# Fitting a nanobody to a Flavobacterium receiver domain

A protein surface that mixes oily side chains, charges and exposed backbone poses a chemical problem: a binder must cover the nonpolar parts without leaving polar groups cut off from both water and a partner. Here that surface belongs to a response regulator receiver domain-containing protein from Flavobacterium, and the binder is a nanobody. All structures and shifts in binding below are computed predictions, unconfirmed by measurement.

Target: MKNIYFADDDPDDREIFAEIFYEMFPLAGLRLFENGKALMEALSVKPDPLPDLILLDLQMPLKDGFECLKEIRSCSEDIKDIRVIIFSTSGNPRTMERAFGMGADFYAVKPVSYSDLKFLIRRVMEIDWKDPHAGHGFLLS

Starting nanobody: QLQLVESGGGLVQAGGSMRLSCAASRNIEYARLGWHRQAPGKQRELVAKINEVETDYADSVKGRFTISRDNTKNTVYLQMNSLKVEDTAVYYCAASTWYRIEPYWGQGTQVTVSS

Predicted complex (target, then binder):
């Protein structure tokens, strides 16, 4: 059973993501975080189980997504290996380049439509983490 | 488009040390960089990798090899200490970028460890 953390400061984004997620994956777990500080505090207690995947917005108050990614990858053994997908409105290649260099597993640009968001969530939940890049680039489309 | 050139290989006695260098033709600040090696008749294997935040090593080289980089020189290094005969291989520099599935590879540099 998958356990997902989603950090995003936009309440509308959190709400619509959760709605689609529970509709499609009613047996999976989801925790929502309003900012990077809240996310990192939750990880610092070494929850059991750890999340299988973190979806991470870049622009957040108190601690942004790049700061979170750096902290996660600098942590001890189990936390440093948690799968991280950047989930951002930015399609800027420089932003993707930075996320790649800091150890994100994938980058996804937030879609503007409900149907595209639903498709993206399905893509994310279907990733085979035994061979995640088999024929797939860093940018999820 | 990105070119990688290894240097620093050669012959060394077991127990010795050697430093490999890999010069990149472009900025590598946000690339994922690594060293691989291929012994005769064996498959290429990962030795060490580095990104902006962390390093990682194959178990066979932990504590003996150190990967590092100098972004101002667009260069990645492999410091190899306490060398063993089984470290004999062609060593390849690799760089991965966000926009390409396949890494860029250098042409390799031979390291030979004599007993």
């Amino acid at each position: 059973m998958k356990n997902i953390y989603f950090a995003d400061d936009d309440p509308d984004d959190r709400e619509i993501f959760a709605e689609i997620f529970y509709e499609m994956f009613p047996l999976a777990g989801l925790r929502l975080f309003e900012n990077g500080k809240a996310l990192m505090e939750a990880l610092s207690v070494k929850p059991d189980p750890l999340p299988d995947l973190i979806l991470l917005d870049l622009q957040m108050p108190l601690k942004d997504g790049f700061e979170c990614l750096k902290e996660i990858r600098s942590c001890s053994e189990d936390i440093k290996d948690i799968r991280v997908i950047i989930f951002s409105t930015s399609g800027n290649p420089r932003t993707m380049e930075r996320a790649f260099g800091m150890g994100a597993d994938f980058y996804a640009v937030k879609p503007v439509s409900y149907s595209d968001l639903k498709f993206l969530i399905r893509r994310v939940m279907e990733i085979d983490w035994k061979d995640p890049h088999a024929g797939h680039g860093f940018l999820l489309s | 488009q990105l070119q990688l050139v290894e240097s620093g290989g050669g012959l060394v006695q077991a127990g010795g040390s050697m430093r490999l260098s890999c010069a990149a033709s472009r900025n590598i600040e946000y690339a994922r960089l690594g060293w691989h090696r291929q012994a005769p008749g064996k498959q290429r294997e990962l030795v060490a990798k580095i990104n902006e935040v962390e390093t990682d090593y194959a178990d066979s080289v932990k504590g003996r090899f150190t990967i590092s980089r100098d972004n101002t020189k667009n260069t990645v290094y492999l410091q190899m200490n306490s060398l063993k005969v089984e470290d004999t291989a062609v060593y390849y520099c690799a760089a991965s970028t966000w926009y390409r599935i396949e890494p860029y590879w250098g042409q390799g540099t031979q390291v030979t460890v004599s007993s």

Numbering runs sequentially along each chain, without an antibody scheme. Each step alters the incumbent, the best design so far.

## Step 1: Arg32→Phe and Ser96→Ile

The variant with Arg32→Phe and Ser96→Ile is predicted to bind the target far worse. Binder Arg32, in the CDR1 loop, hydrogen-bonds to the backbone of target Phe100 and Ala104. Both it and Ser96, in CDR3, rest against that phenylalanine. The variant has no reliable modelled placement, and this step cannot apportion the blame.

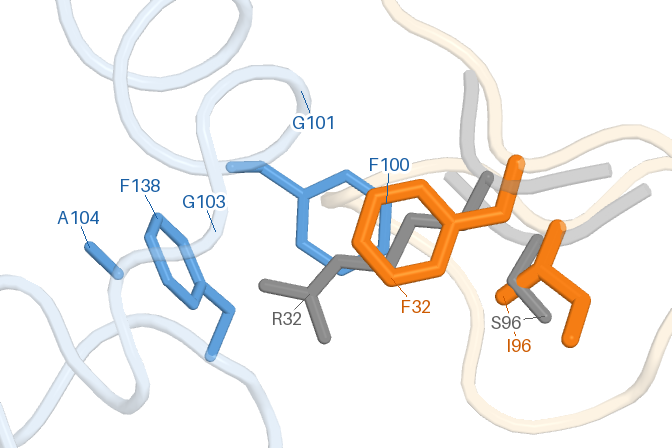
Arg32→Phe and Ser96→Ile near target Phe100 and Ala104, with old side chains gray, new ones orange and target residues blue. The close-ups each come from a single predicted structure, whose polar contacts are dashed; a bond that most other predictions lack is treated as absent in the text.

## Step 2: Arg32→Gln

The Arg32→Gln variant's predicted grip is looser than before. Glutamine still touches target Phe100 and bonds to its backbone, but loses the bond to Ala104. The shorter amide probably cannot span the backbone oxygens that arginine's guanidinium group reaches.

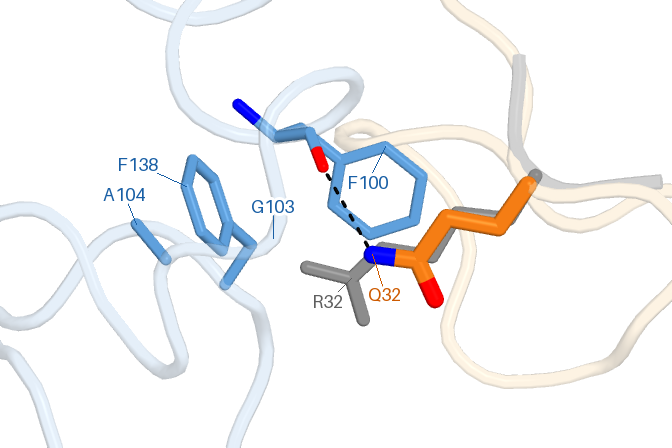
Arg32→Gln beside target Phe100 and Ala104.

## Step 3: Tyr30→Asp

Taken on its own, Tyr30→Asp is predicted to disfavor binding. In CDR1, Tyr30 lies against target Glu97 and Arg98 and shares a backbone hydrogen bond with Gly101. Aspartate trades the Arg98 and Gly101 contacts for a salt bridge to target Arg94. It also brings negative charge near Glu97, and repulsion may offset the new attraction.

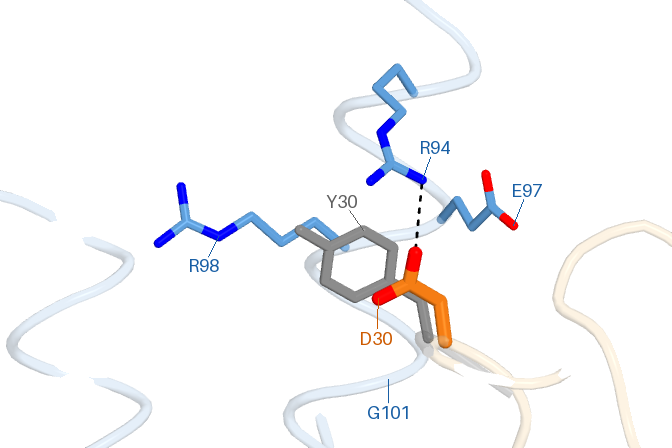
Tyr30→Asp among target Arg94, Glu97 and Arg98.

## Step 4: Arg32→Phe

In the Arg32→Phe variant, the computed bond with the target is far weaker than in the incumbent. Again no dependable binding geometry emerges, so this change is damaging even with binder Ser96 intact. A phenyl ring cannot replace arginine's hydrogen bonds to the target backbone.

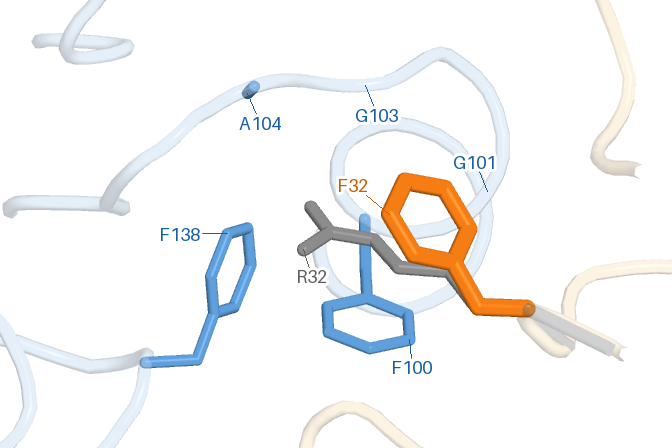
Arg32→Phe near target Phe100, Gly103 and Ala104.

## Step 5: Tyr30→Phe and Ile101→Val

The variant with Tyr30→Phe and Ile101→Val is expected to bind about as well as the incumbent, which stays. Phenylalanine preserves tyrosine's contacts, suggesting that the hydroxyl is dispensable. In CDR3, Ile101 leans on target Gly135 and His136, whereas the smaller valine only grazes that loop.

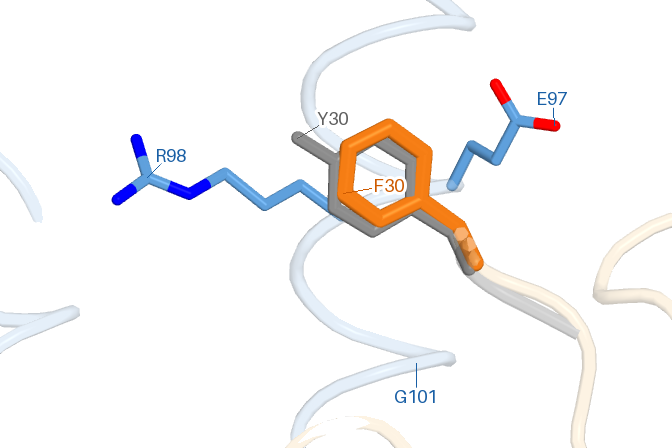
Tyr30→Phe beside target Glu97, Arg98 and Gly101.

## Step 6: Arg32→Tyr

The Arg32→Tyr variant's modelled grip is far looser than before, and its placement is uncertain. Tyrosine can donate a hydrogen bond, but its rigid ring probably cannot follow arginine's path to the backbone of target Phe100 and Ala104.

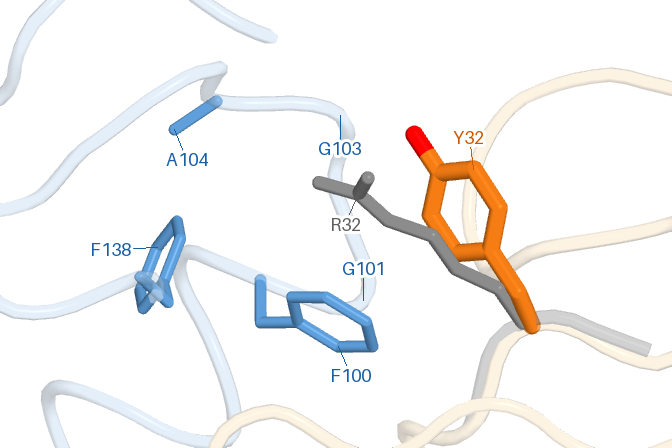
Arg32→Tyr near target Phe100 and Ala104.

## Step 7: Glu54→Thr

By itself, Glu54→Thr appears to favor binding in the prediction, and this variant becomes the incumbent. Glu54, in CDR2, forms a salt bridge with target Lys80. Threonine instead settles against target Arg73, while binder Asp56 takes over the lysine. The benefit may come from adding a contact while keeping that charge paired. Farther away, binder Ile101 shifts from target His136 to Phe100 and His133.

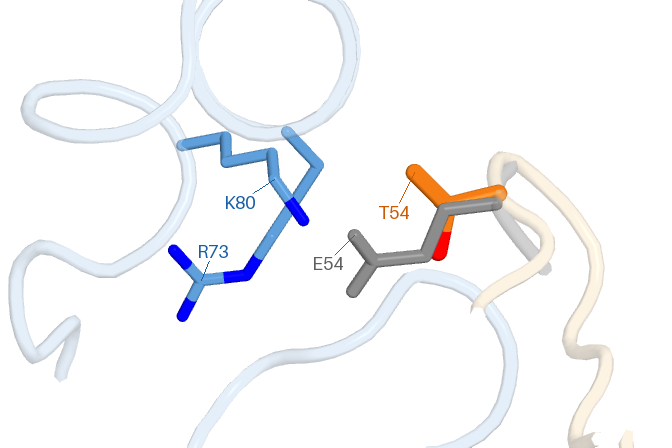
Glu54→Thr with target Arg73 and Lys80.

## Step 8: Thr97→Ile and Tyr99→Asn

With Thr97→Ile and Tyr99→Asn, the predicted bond with the target is stronger than in the incumbent, and both CDR3 changes carry forward. Before and after, binder position 97 only brushes target Phe100, and position 99 has no lasting contact. Nearby, binder Ser96 gains contact with Phe100, and Ile101 returns to target His136. The loop may settle differently, but direct contacts do not explain the gain.

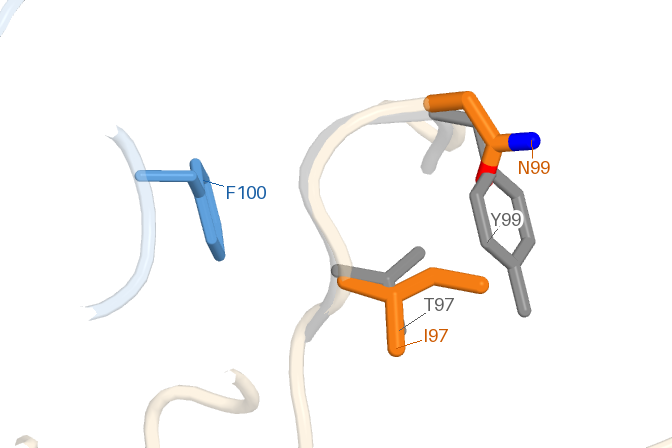
Thr97→Ile and Tyr99→Asn with target Phe100.

## Step 9: Trp98→Tyr

The Trp98→Tyr variant is predicted to bind about as well, so tryptophan stays. In CDR3, Trp98 nestles among target Pro93, Met96, Glu97, Phe100 and Phe138. Tyrosine reaches the same residues, suggesting that either aromatic side chain can cover this largely nonpolar patch.

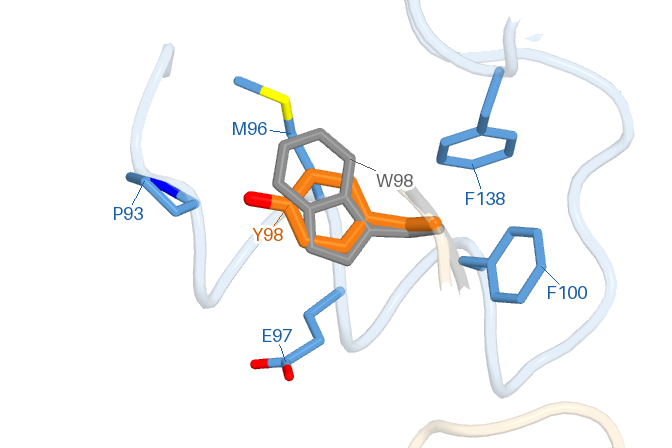
Trp98→Tyr among target Pro93, Met96, Phe100 and Phe138.

## Step 10: Asn51→Tyr

The Asn51→Tyr variant's computed grip is looser than before. Asn51, in CDR2, skims target Gly101, Met102 and Gly103. Tyrosine presses on Gly103 and binder Thr54 gains a hydrogen bond to the backbone of target Arg73, but binder Val53 loses target Met102. The bulky ring may push its loop out of position.

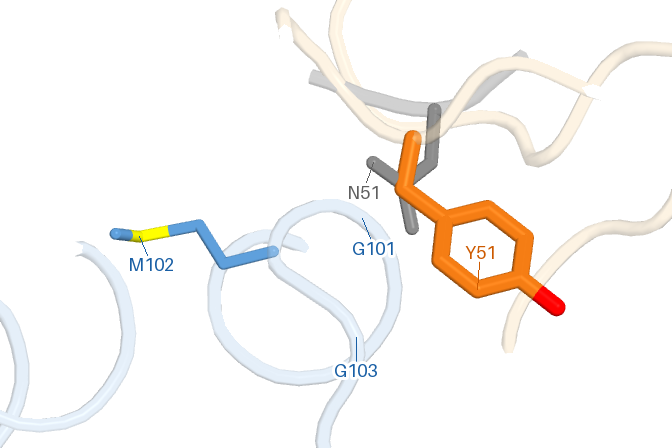
Asn51→Tyr beside target Gly101, Met102 and Gly103.

## Step 11: Val53→Pro

Taken alone, Val53→Pro is expected to disfavor binding. Binder Val53 touches target Lys70, Arg73 and Met102, whereas proline meets Arg73 and Ser74. Although binder Tyr30 gains contact with target Gly101, binder Glu52 loses its backbone bond to that glycine and its contact with Met102. Binder Thr54 also leaves Arg73. Proline's constrained backbone probably distorts CDR2.

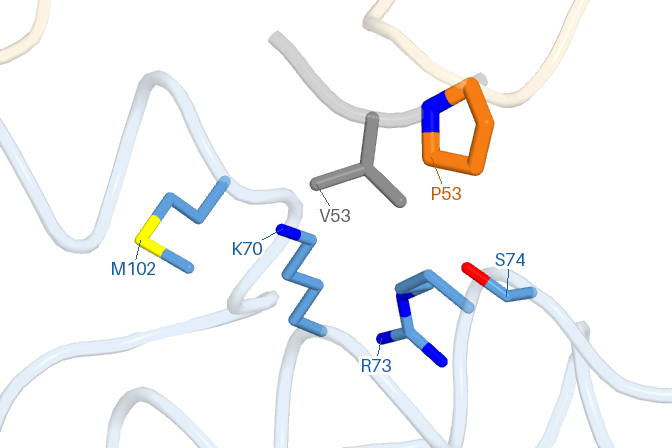
Val53→Pro among target Lys70, Arg73, Ser74 and Met102.

## Step 12: Ile97→Thr

In the Ile97→Thr variant, the modelled bond is about as strong as in the incumbent, which keeps isoleucine. Either residue only grazes target Phe100. Undoing half of step 8 costs nothing evident, which points to binder Asn99 as the likely source of that gain.

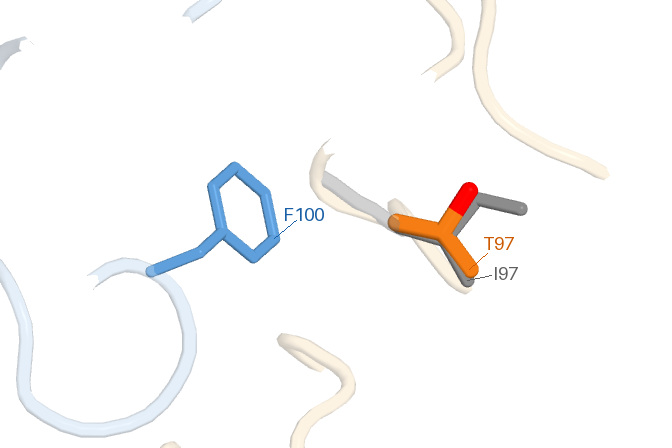
Ile97→Thr near target Phe100.

## Step 13: Tyr30→Asn and Ile101→Leu

The variant with Tyr30→Asn and Ile101→Leu is predicted to bind about as well, and is not adopted. Asparagine keeps the contact with target Glu97 but loses Arg98, while leucine sits more lightly than isoleucine on target His136 and Gly137. A ring at binder position 30 therefore seems optional, at least in this pairing.

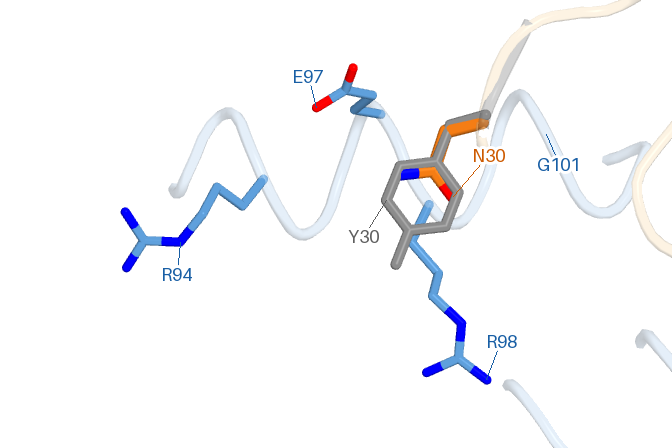
Tyr30→Asn near target Glu97 and Arg98.

## Step 14: Tyr30→Ile

The Tyr30→Ile variant's predicted grip is far looser than before. Like asparagine, isoleucine retains target Glu97 and loses Arg98. Binder Asn51 even gains contact with target Gly101, and binder Trp98 a hydrogen bond to target Glu97, so contacts leave the drop unexplained. Isoleucine branches at its beta carbon, next to the backbone, which may suit CDR1 poorly.

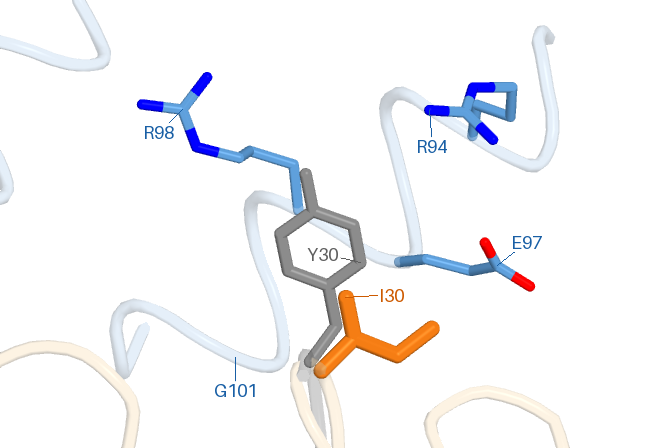
Tyr30→Ile near target Glu97 and Arg98.

## Step 15: Trp98→Leu

On its own, Trp98→Leu is predicted to disfavor binding strongly. Leucine reaches most of the same patch but misses target Pro93. Binder Ser96 also loses target Phe100, and binder Ile101 loses target His136. Since tyrosine is tolerated, a broad ring probably both fills the patch and supports the rest of CDR3.

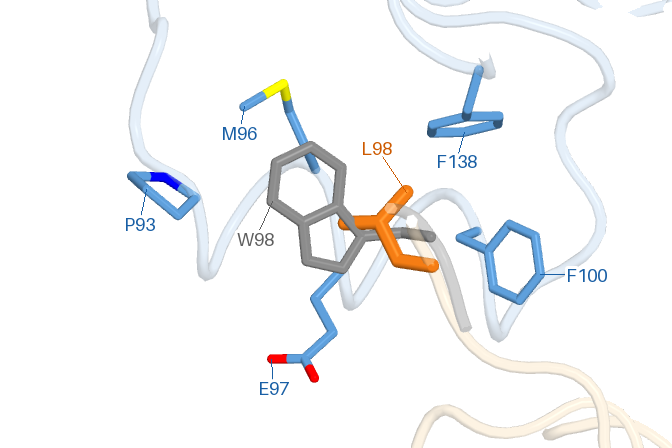
Trp98→Leu among target Pro93, Met96, Phe100 and Phe138.

## Step 16: Glu52→Val

In the Glu52→Val variant, the computed bond with the target is stronger than in the incumbent, which it replaces. This CDR2 position keeps its backbone hydrogen bond to target Gly101 and its contact with Met102. Now valine and binder Asn51 also lie against Gly101. A compact nonpolar group plausibly fits here better than a carboxylate, which is costly to pull from water.

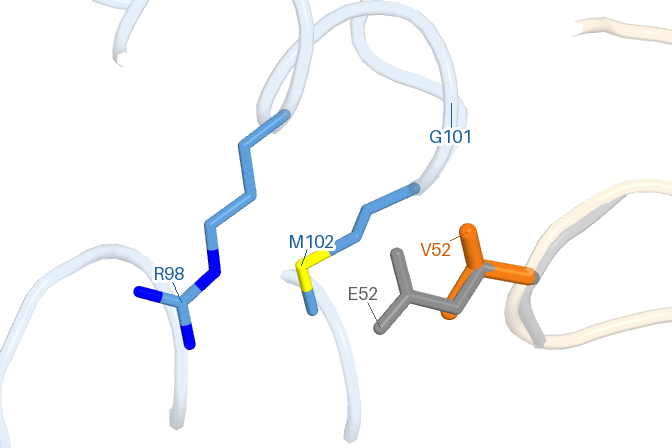
Glu52→Val beside target Gly101 and Met102.

## Step 17: Tyr30→Thr and Ile101→Leu

The variant with Tyr30→Thr and Ile101→Leu is expected to bind far worse. Threonine keeps target Glu97 but loses Arg98, leucine meets target Gly135 instead of His136, and binder Val53 loses target Arg73. Leucine is tolerated in step 13, so suspicion falls on threonine, which is beta-branched like isoleucine, although no variant isolates it.

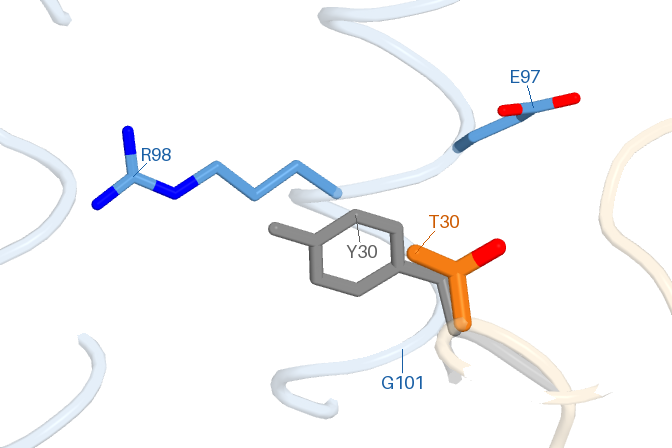
Tyr30→Thr near target Glu97 and Arg98.

## Step 18: Ile97→Thr

With binder Val52 now present, the Ile97→Thr variant's predicted grip is not appreciably tighter or looser than before. Both side chains again make only glancing contact with target Phe100, and the incumbent stands.

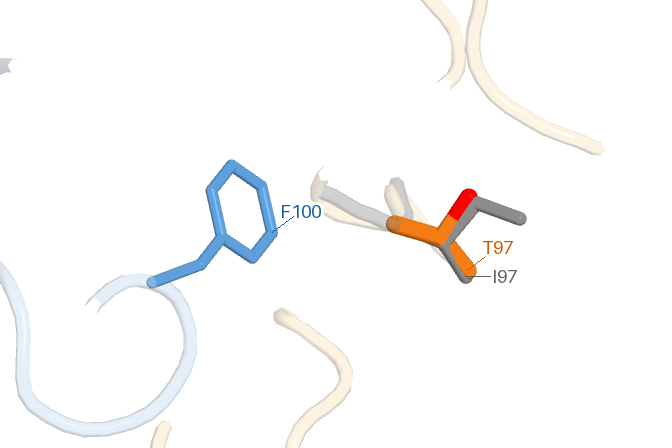
Ile97→Thr beside target Phe100.

## The resulting design

The overall best is the variant from step 16, carrying Glu52→Val, Glu54→Thr, Thr97→Ile and Tyr99→Asn. It is predicted to bind far better than the start, with a confidently modelled interface.

Final nanobody: QLQLVESGGGLVQAGGSMRLSCAASRNIEYARLGWHRQAPGKQRELVAKINVVTTDYADSVKGRFTISRDNTKNTVYLQMNSLKVEDTAVYYCAASIWNRIEPYWGQGTQVTVSS

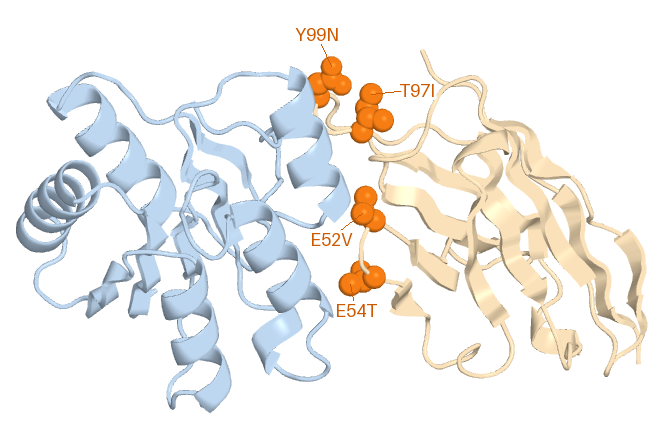
The final complex, with the target pale blue, the binder pale orange and side chains that differ from the start as orange spheres.

## What this target wants

The predictions favor two anchors around target Phe100: arginine at binder position 32, donating hydrogen bonds to exposed backbone, and tryptophan or tyrosine at binder position 98, covering the nonpolar patch. In CDR2 they favor compact, uncharged residues, with Asn51, Val52, Val53 and Thr54 fitting along target Gly101, Met102 and Arg73.

Elsewhere on the binder, position 30 suits tyrosine and, in paired changes, accepts phenylalanine or asparagine. Position 99 appears to prefer asparagine to tyrosine, while 97 and 101 seem more forgiving.

The predictions argue against aromatic rings or glutamine at binder position 32, leucine at 98, tyrosine at 51, proline at 53, and aspartate or beta-branched residues at 30.